The binder covers a largely acidic surface of translation initiation factor 1A 1, where aspartate-rich loops lie beside short stretches of strand and a loop near the C-terminus. It is a nanobody, with three binding loops (CDR1, CDR2 and CDR3) on a supporting framework, and its residues are numbered sequentially rather than by an antibody scheme.

Target: MSDDENRGSHDLRMPDDDEVFAVVTNMLGANRVTVRCADGNERTARIPGRMQKRIWIREDDVVLVEPWDWQDEKGDITWRYEKSEADQLREEGRIR

Starting nanobody: EVQLVESGGGLVQAGGSLRLSCVASGIDRLSKQMAWYRQPPGNERDWVATIKNDGTTYADSVKGRFTVSRDNAKNTLYLQMNSLEPEDTATYYCWDARFAIWGQGTLVTVSS

Modelled complex:
């Protein structure tokens, strides 16, 4: 979480099995955003309270999203990439 | 580095069958969510099927004819294609949702 491993420029956090790459496309207020996910789905994602205190999520950020089990159209943001990491992901073709 | 390699494509007569394989390397097990796509000549890449941990879904055009399965011991995803039609002619791609990577594709040509 906030103590995610010490990361060099080459140690990009990869999704867990339940996570997908996504791009924030709209800010919805109430700590929710619209995201375009790498799996082709558009989702409404919640910014969890822990992240709200530590991280500013903005339009065009690249994030990880964990979709909800019974409402696949919704999910939680679990990670926000820095710009250099996001650029690397786009160069590798992992997110558009 | 995680890589996907498709195989099993070829020339087949209409009504025939083929089984495509997608071998994943660089990981201990297949990701929970994987998919097959296809790109007909001169067209965009179309979704064919998705397999998740507890289920599969299929495009309407292939339901009842195509089946996705996996063999975790071999880190291999399969696409069994039956009752093939000329419109199934395409390059077939394996895709991994976790790593958001594609295989190189394998060409399937269905002749009448």
């Amino acid at each position: 979480m906030s103590d995610d491993e010490n990361r060099g420029s080459h140690d990009l956090r990869m999704p867990d099995d339940d996570e997908v790459f996504a791009v924030v496309t709209n800010m919805l207020g109430a700590n929710r955003v619209t995201v375009r996910c790498a799996d082709g789905n558009e989702r409404t994602a919640r910014i969890p309270g822990r992240m709200q205190k530590r991280i500013w999520i903005r339009e065009d950020d690249v994030v990880l999203v964990e979709p909800w089990d019974w409402q696949d159209e919704k999910g939680d943001i679990t990670w926000r990439y820095e710009k250099s990491e996001a650029d690397q992901l786009r160069e590798e073709g992992r997110i558009r | 580095e995680v890589q996907l390699v498709e195989s099993g494509g070829g020339l087949v007569q209409a009504g025939g069958s083929l089984r495509l394989s997608c071998v994943a390397s660089g990981i201990d097990r297949l990701s929970k969510q994987m998919a097959w796509y296809r790109q007909p000549p001169g067209n965009e890449r179309d979704w064919v099927a998705t397999i998740k941990n507890d289920g599969t879904t299929y495009a309407d055009s292939v339901k009842g004819r195509f089946t996705v399965s996996r063999d975790n011991a071999k880190n291999t995803l399969y696409l069994q294609m039956n009752s093939l039609e000329p419109e199934d002619t395409a390059t077939y791609y394996c895709w991994d949702a976790r790593f958001a990577i594609w295989g190189q594709g394998t060409l399937v040509t269905v002749s009448s």

All structures and binding effects here are computed estimates that experiments would have to confirm. Each step mutates the reference, meaning the best design so far, and is compared with it.

## Step 1: K32N

As for K32N, the binder is predicted to end up binding worse. The binder's K32, in CDR1, packs against target D17 and forms a salt bridge with D18. The asparagine variant cannot be placed on the target with confidence. Asparagine is shorter and neutral, so the missing charge pair is probably part of the cost. The starting design remains the reference.

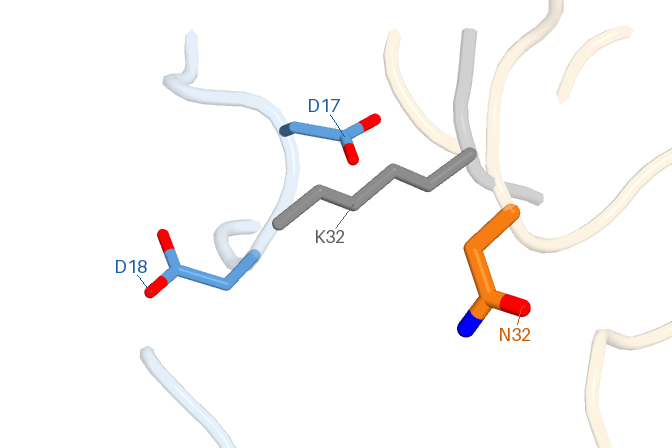
K32N beside target D17 and D18, with the old side chain gray, the new one orange and target residues blue. Throughout, dashed lines are the polar contacts of just the one model drawn; the description keeps to bonds found in a majority of the models.

## Step 2: R29L

The predicted outcome of R29L is a large loss of binding. R29 in CDR1 has no steady target contact, yet with leucine the binding mode becomes uncertain. The contacts do not explain this, though arginine may help through longer-range attraction to the acidic surface. R29 stays.

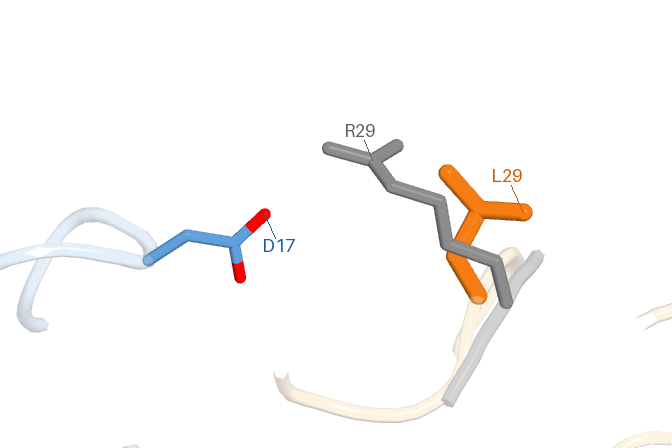
R29L near target D17, with the variant laid onto the reference pose.

## Step 3: R98V

If R98V is made, binding is likely to be much poorer. R98 in CDR3 lies against target P15 and D16, hydrogen-bonds to the P15 backbone and forms a salt bridge with D17. Valine has neither the reach nor the charge for this role, which may be why no reliable pose emerges. The mutation is dropped.

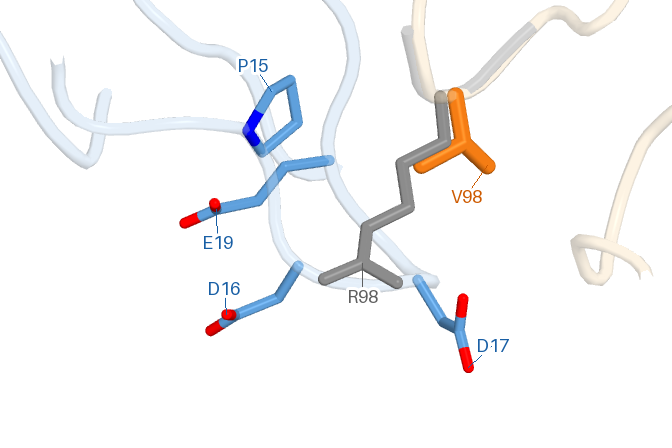
R98V near target P15, D16, D17 and E19, with the variant laid onto the reference pose.

## Step 4: K32R

With K32R, the binder is expected to bind worse. Arginine keeps the lysine's packing against target D17 and its salt bridge with D18, so the contacts leave the decline unexplained. Positive charge alone is evidently not the whole requirement here, and K32 stays.

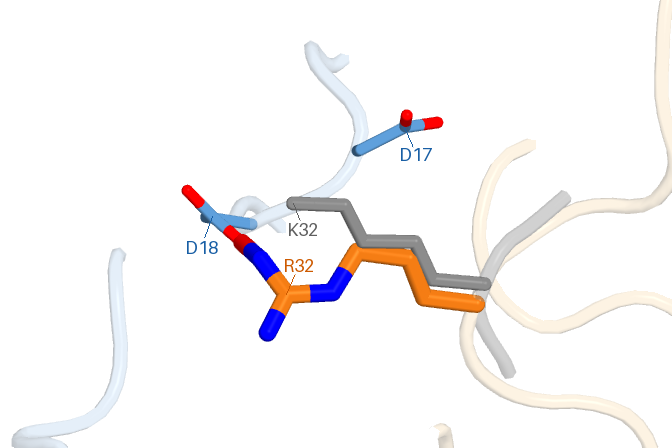
K32R beside target D17 and D18.

## Step 5: F99N

The computed outcome of F99N is a large loss of binding. F99 in CDR3 rests against target M14, while its backbone hydrogen-bonds to R94. With asparagine, no dependable complex is modelled. A small polar amide is presumably a poor substitute for an aromatic ring beside methionine, and F99 is retained.

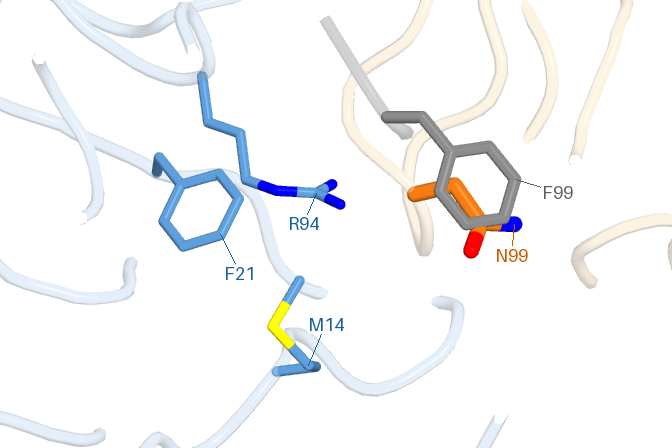
F99N among target M14, F21 and R94.

## Step 6: S31K

If S31K is made, binding is likely to be far weaker. S31 in CDR1 only grazes target D17. Although lysine would complement that aspartate's charge, the variant has no well-defined pose. The sparse contacts offer no explanation, though a long side chain may fit this part of the loop badly. S31 stays.

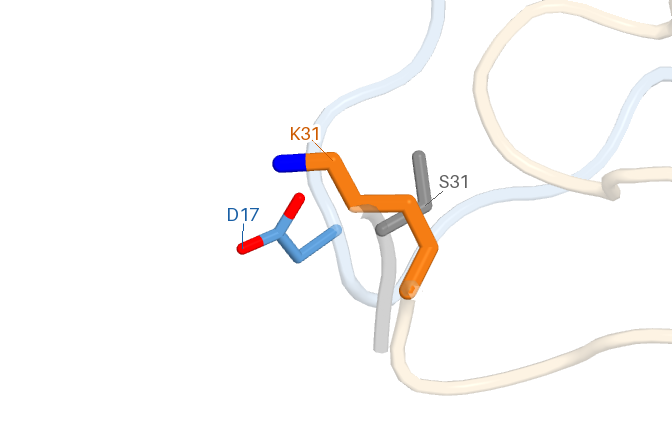
S31K beside target D17.

## Step 7: R98Y

As for R98Y, the binder ends up with much worse predicted binding. Tyrosine is large and can donate a hydrogen bond, but it cannot reproduce arginine's salt bridge with target D17, and the placement becomes uncertain. Together with the valine result, this suggests that a long, flexible cation suits the site. R98 is kept.

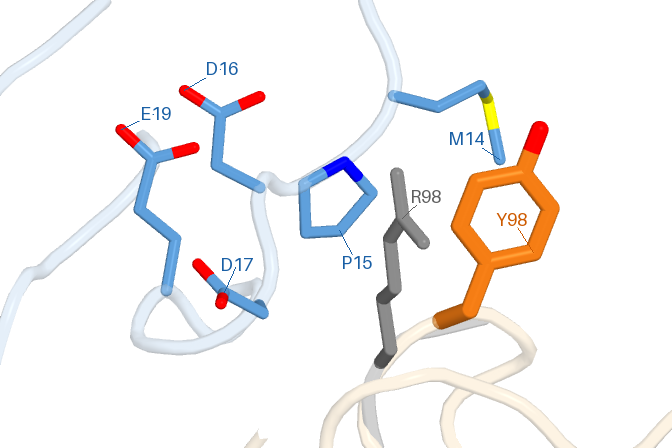
R98Y beside target M14, P15, D16, D17 and E19.

## Step 8: F99S/A100T

The expected outcome of F99S/A100T is a steep loss of binding. In the reference's CDR3, F99 touches target M14 and A100 nestles against F21 and R94. The variant finds no convincing position. Serine removes the ring and threonine adds branched bulk, so either could be responsible. Neither is adopted.

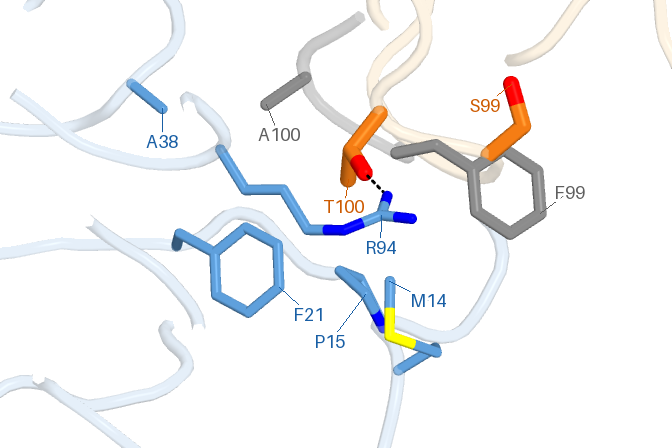
F99S/A100T among target M14, P15, F21, A38 and R94.

## Step 9: K52Y

If K52Y is made, binding is likely to be poorer. K52 in CDR2 forms a salt bridge with target D72, and with tyrosine the pose is no longer trustworthy. A neutral ring cannot pair with the carboxylate's charge, which plausibly accounts for the decline. The reference is unchanged.

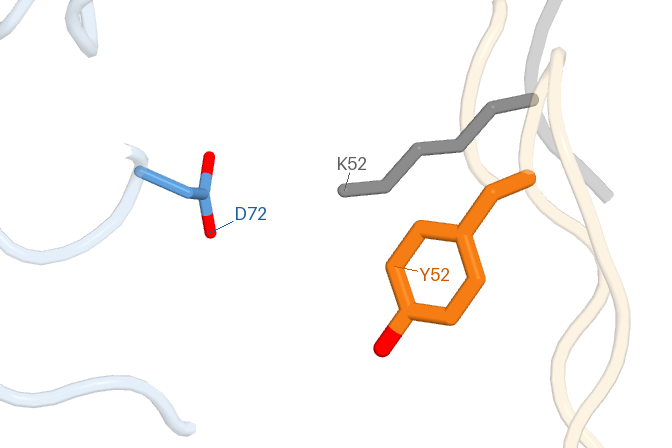
K52Y beside target D72.

## Step 10: F99P

With F99P, the binder is predicted to bind far worse, and its placement is uncertain. Proline removes the ring that meets target M14 and constrains a backbone that hydrogen-bonds to R94. Since asparagine also fares badly, loss of the ring is the simpler shared explanation. F99 stays.

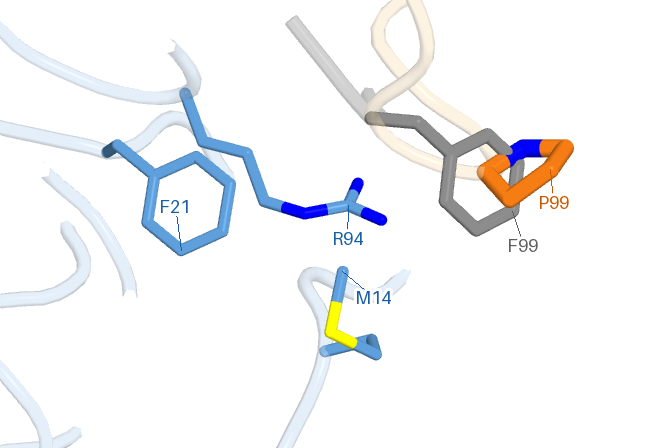
F99P among target M14, F21 and R94.

## Step 11: A97Y/A100E

The modelled outcome of A97Y/A100E is a large loss of binding. In CDR3, A97 lightly brushes target V20, and A100 sits against F21 and R94. Glutamate could in principle pair with R94, but no credible pose results. Either larger side chain may crowd the interface, and the step cannot tell them apart. Both alanines remain.

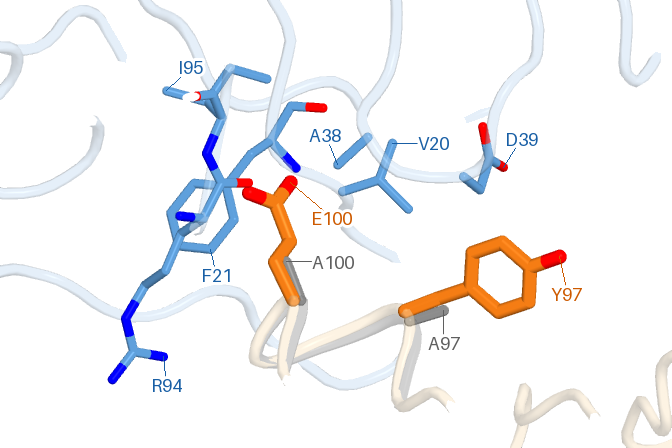
A97Y/A100E near target V20, F21, A38, D39, R94 and I95, with the variant laid onto the reference pose.

## Step 12: G55I

If G55I is made, binding is likely to be better. Neither glycine nor isoleucine at this CDR2 position has a steady target contact. The only new feature is that the binder's K52 comes close to target R43, a meeting of like charges, so the contacts do not explain the gain. Isoleucine may restrict a loop that glycine leaves flexible. The G55I design becomes the reference.

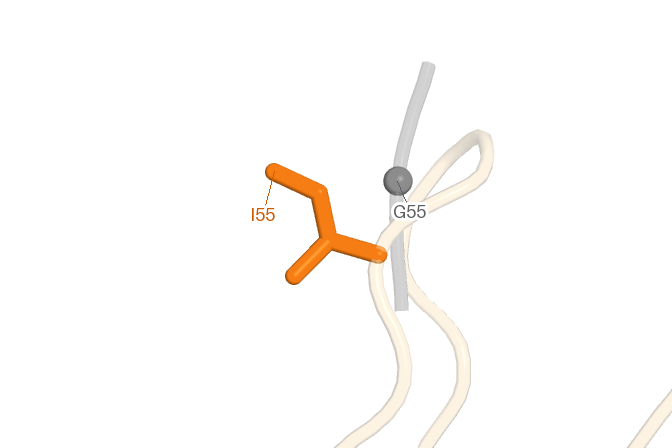
G55I, with no target residue close enough to be drawn.

## Step 13: S31R/Q33Y

As for S31R/Q33Y, the binder is computed to end up binding much worse. The CDR1 residues S31 and Q33 only skim target D17 and D39, respectively, and the bulkier pair leaves the binding mode unresolved. Arginine at 31 recalls the earlier lysine, but tyrosine could equally be at fault. Both mutations are discarded.

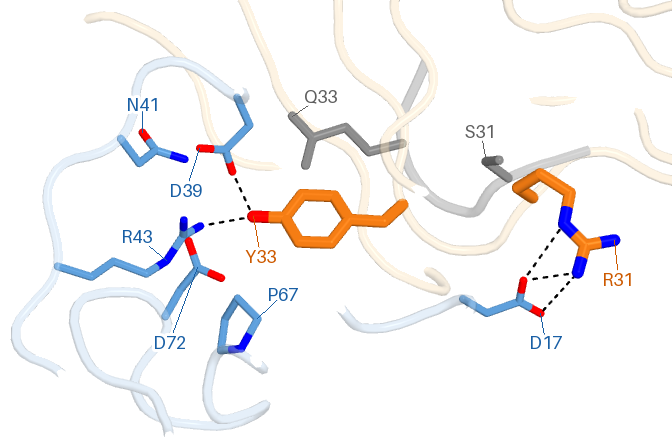
S31R/Q33Y with target D17, D39, N41, R43, P67 and D72.

## Step 14: R29K/W95N

The predicted outcome of R29K/W95N is a sharp loss of binding, with no reliable pose. R29 has no steady contact in the reference, whereas W95 in CDR3 lies against target A38 and D39. Losing the broad indole surface seems the likelier cause, but position 29 has already proved sensitive and neither mutation is tested alone. The reference stands.

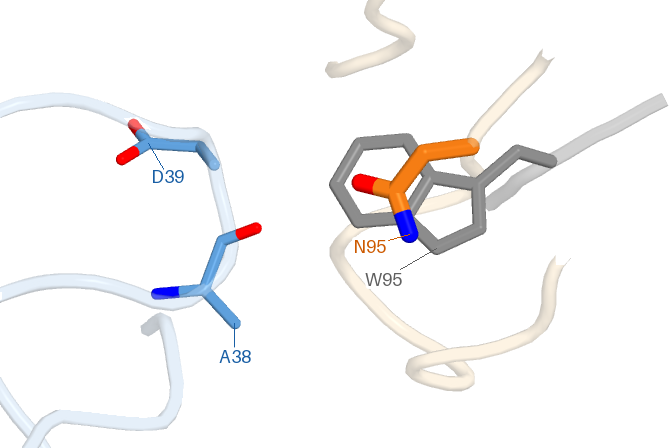
W95N beside target A38 and D39.

## Step 15: Q33I

If Q33I is made, binding is likely to be much better. Where glutamine barely reaches target D39, isoleucine packs against D18 and D39, and the pose shifts. The binder's K32 now also packs against D18. In the framework, Y37 gains a hydrogen bond to the backbone of target A38, and E44 a salt bridge with target R96. K52 is no longer close to target R43, while R98 gives up its packing and hydrogen bond with P15.

Even aspartates offer carbon atoms to pack against, and a compact, branched side chain may use them to seat the whole binder better. Q33I joins G55I in the reference.

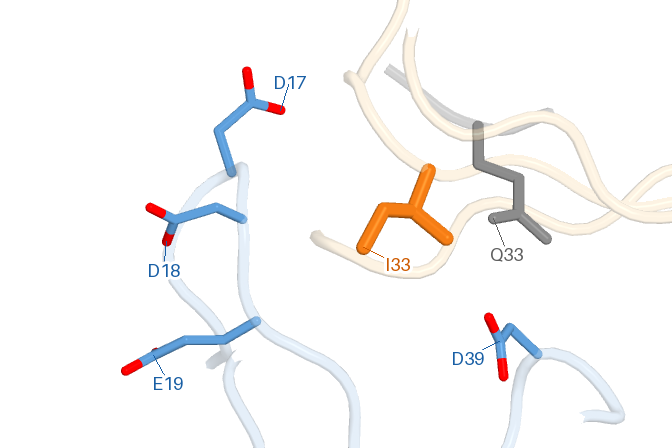
Q33I among target D17, D18, E19 and D39.

## Step 16: T50D

With T50D, the binder is expected to bind far worse. T50 in CDR2 packs against target D39 and hydrogen-bonds to its backbone. Aspartate replaces the hydroxyl donor with a negative charge beside another carboxylate, a likely reason why the variant cannot be confidently placed. T50 stays.

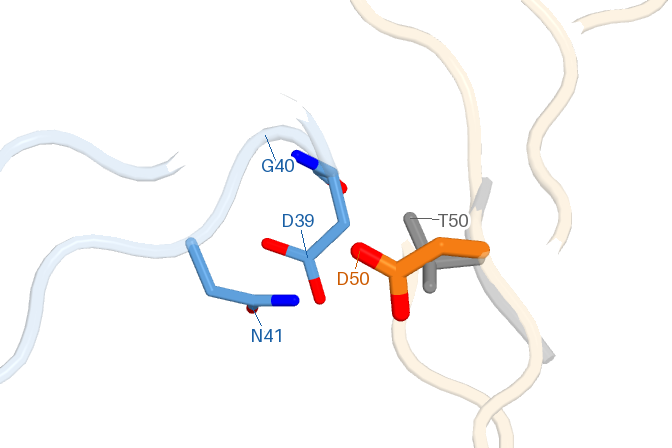
T50D near target D39, G40 and N41, with the variant laid onto the reference pose.

## Step 17: K52R/D54S

The computed outcome of K52R/D54S is a gain in binding. In the reference's CDR2, K52 packs against target P67 and pairs with D72. Arginine keeps these contacts and adds a salt bridge with D69 and a hydrogen bond to the W68 backbone, though it also approaches the like-charged R43. Elsewhere, the bridge between binder E44 and target R96 is lost.

Position 54 makes no steady contact before or after, but serine removes a negative charge from a binder facing an acidic surface. The broad guanidinium group of arginine is well suited to engaging several oxygens, yet the gain can only be assigned to the pair. Both mutations enter the reference.

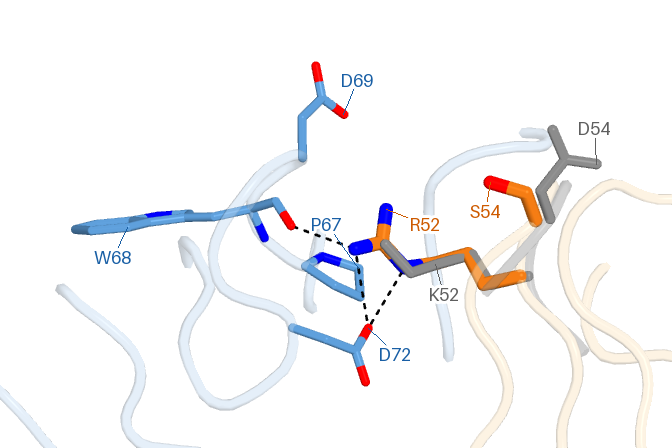
K52R/D54S near target P67, W68, D69 and D72.

## Step 18: I33Q/R52K

If I33Q/R52K is made, binding is likely to be much poorer. Glutamine again only grazes target D39. Lysine keeps the D72 bridge and remains near R43, but lacks arginine's contacts with P67, W68 and D69. The pose shifts, so that the binder's K32 stops packing against D17 and D18, and Y37 loses its bond to A38. R98 and F99 recover contacts with target P15 and M14, respectively, which apparently does not compensate. The result agrees with steps 15 and 17, and the reversions are not kept.

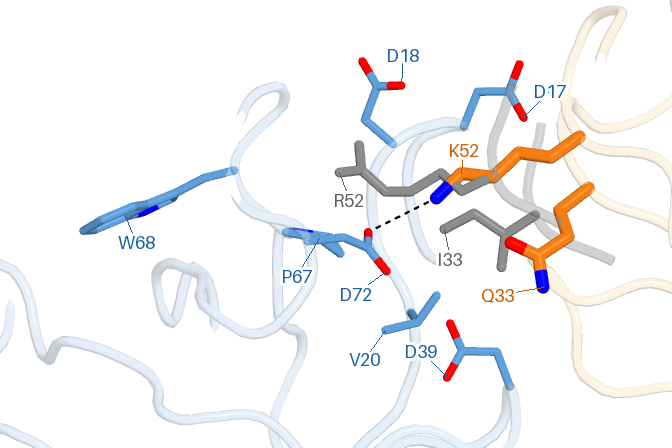
I33Q/R52K with target D17, D18, V20, D39, P67, W68 and D72.

## The resulting design

The best design is that of step 17, carrying Q33I/K52R/D54S/G55I. It has a confidently modelled interface and is predicted to bind far better than the start.

Final nanobody: EVQLVESGGGLVQAGGSLRLSCVASGIDRLSKIMAWYRQPPGNERDWVATIRNSITTYADSVKGRFTVSRDNAKNTLYLQMNSLEPEDTATYYCWDARFAIWGQGTLVTVSS

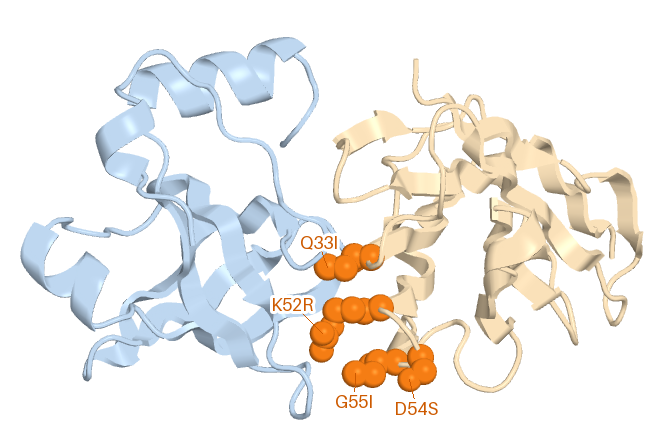
The final complex, with the target pale blue, the binder pale orange and side chains that differ from the start as orange spheres.

## What the target wants

The predictions favor positive side chains at particular sites on the acidic loops. The binder's K32 pairs with target D18, and R52 with D69 and D72. Arginine is also preferred at 29 and 98, which in the final model form a salt bridge with D17 and pack against it, respectively.

Around target A38 and D39, the predictions favor close packing by I33 and W95, with the neutral hydrogen bonder T50 alongside. Binder Y37 and W47 add bonds to the target backbone there, and T57 bonds to N41, although these positions are untested. In CDR3, F99 bonds through its backbone to target R94 and the small A100 fits against F21 and R94. Isoleucine is favored over glycine at 55, where it finally rests against target D72.

The changes to avoid, on these predictions, are an acid at 50, neutral replacements at 29, 32, 52 or 98, loss of the ring at 99 and, more tentatively, loss of W95 or added bulk at 31, 97 or 100. Extra positive charge is no general remedy, since lysine at 31 and the swap to arginine at 32 are both computed to weaken binding.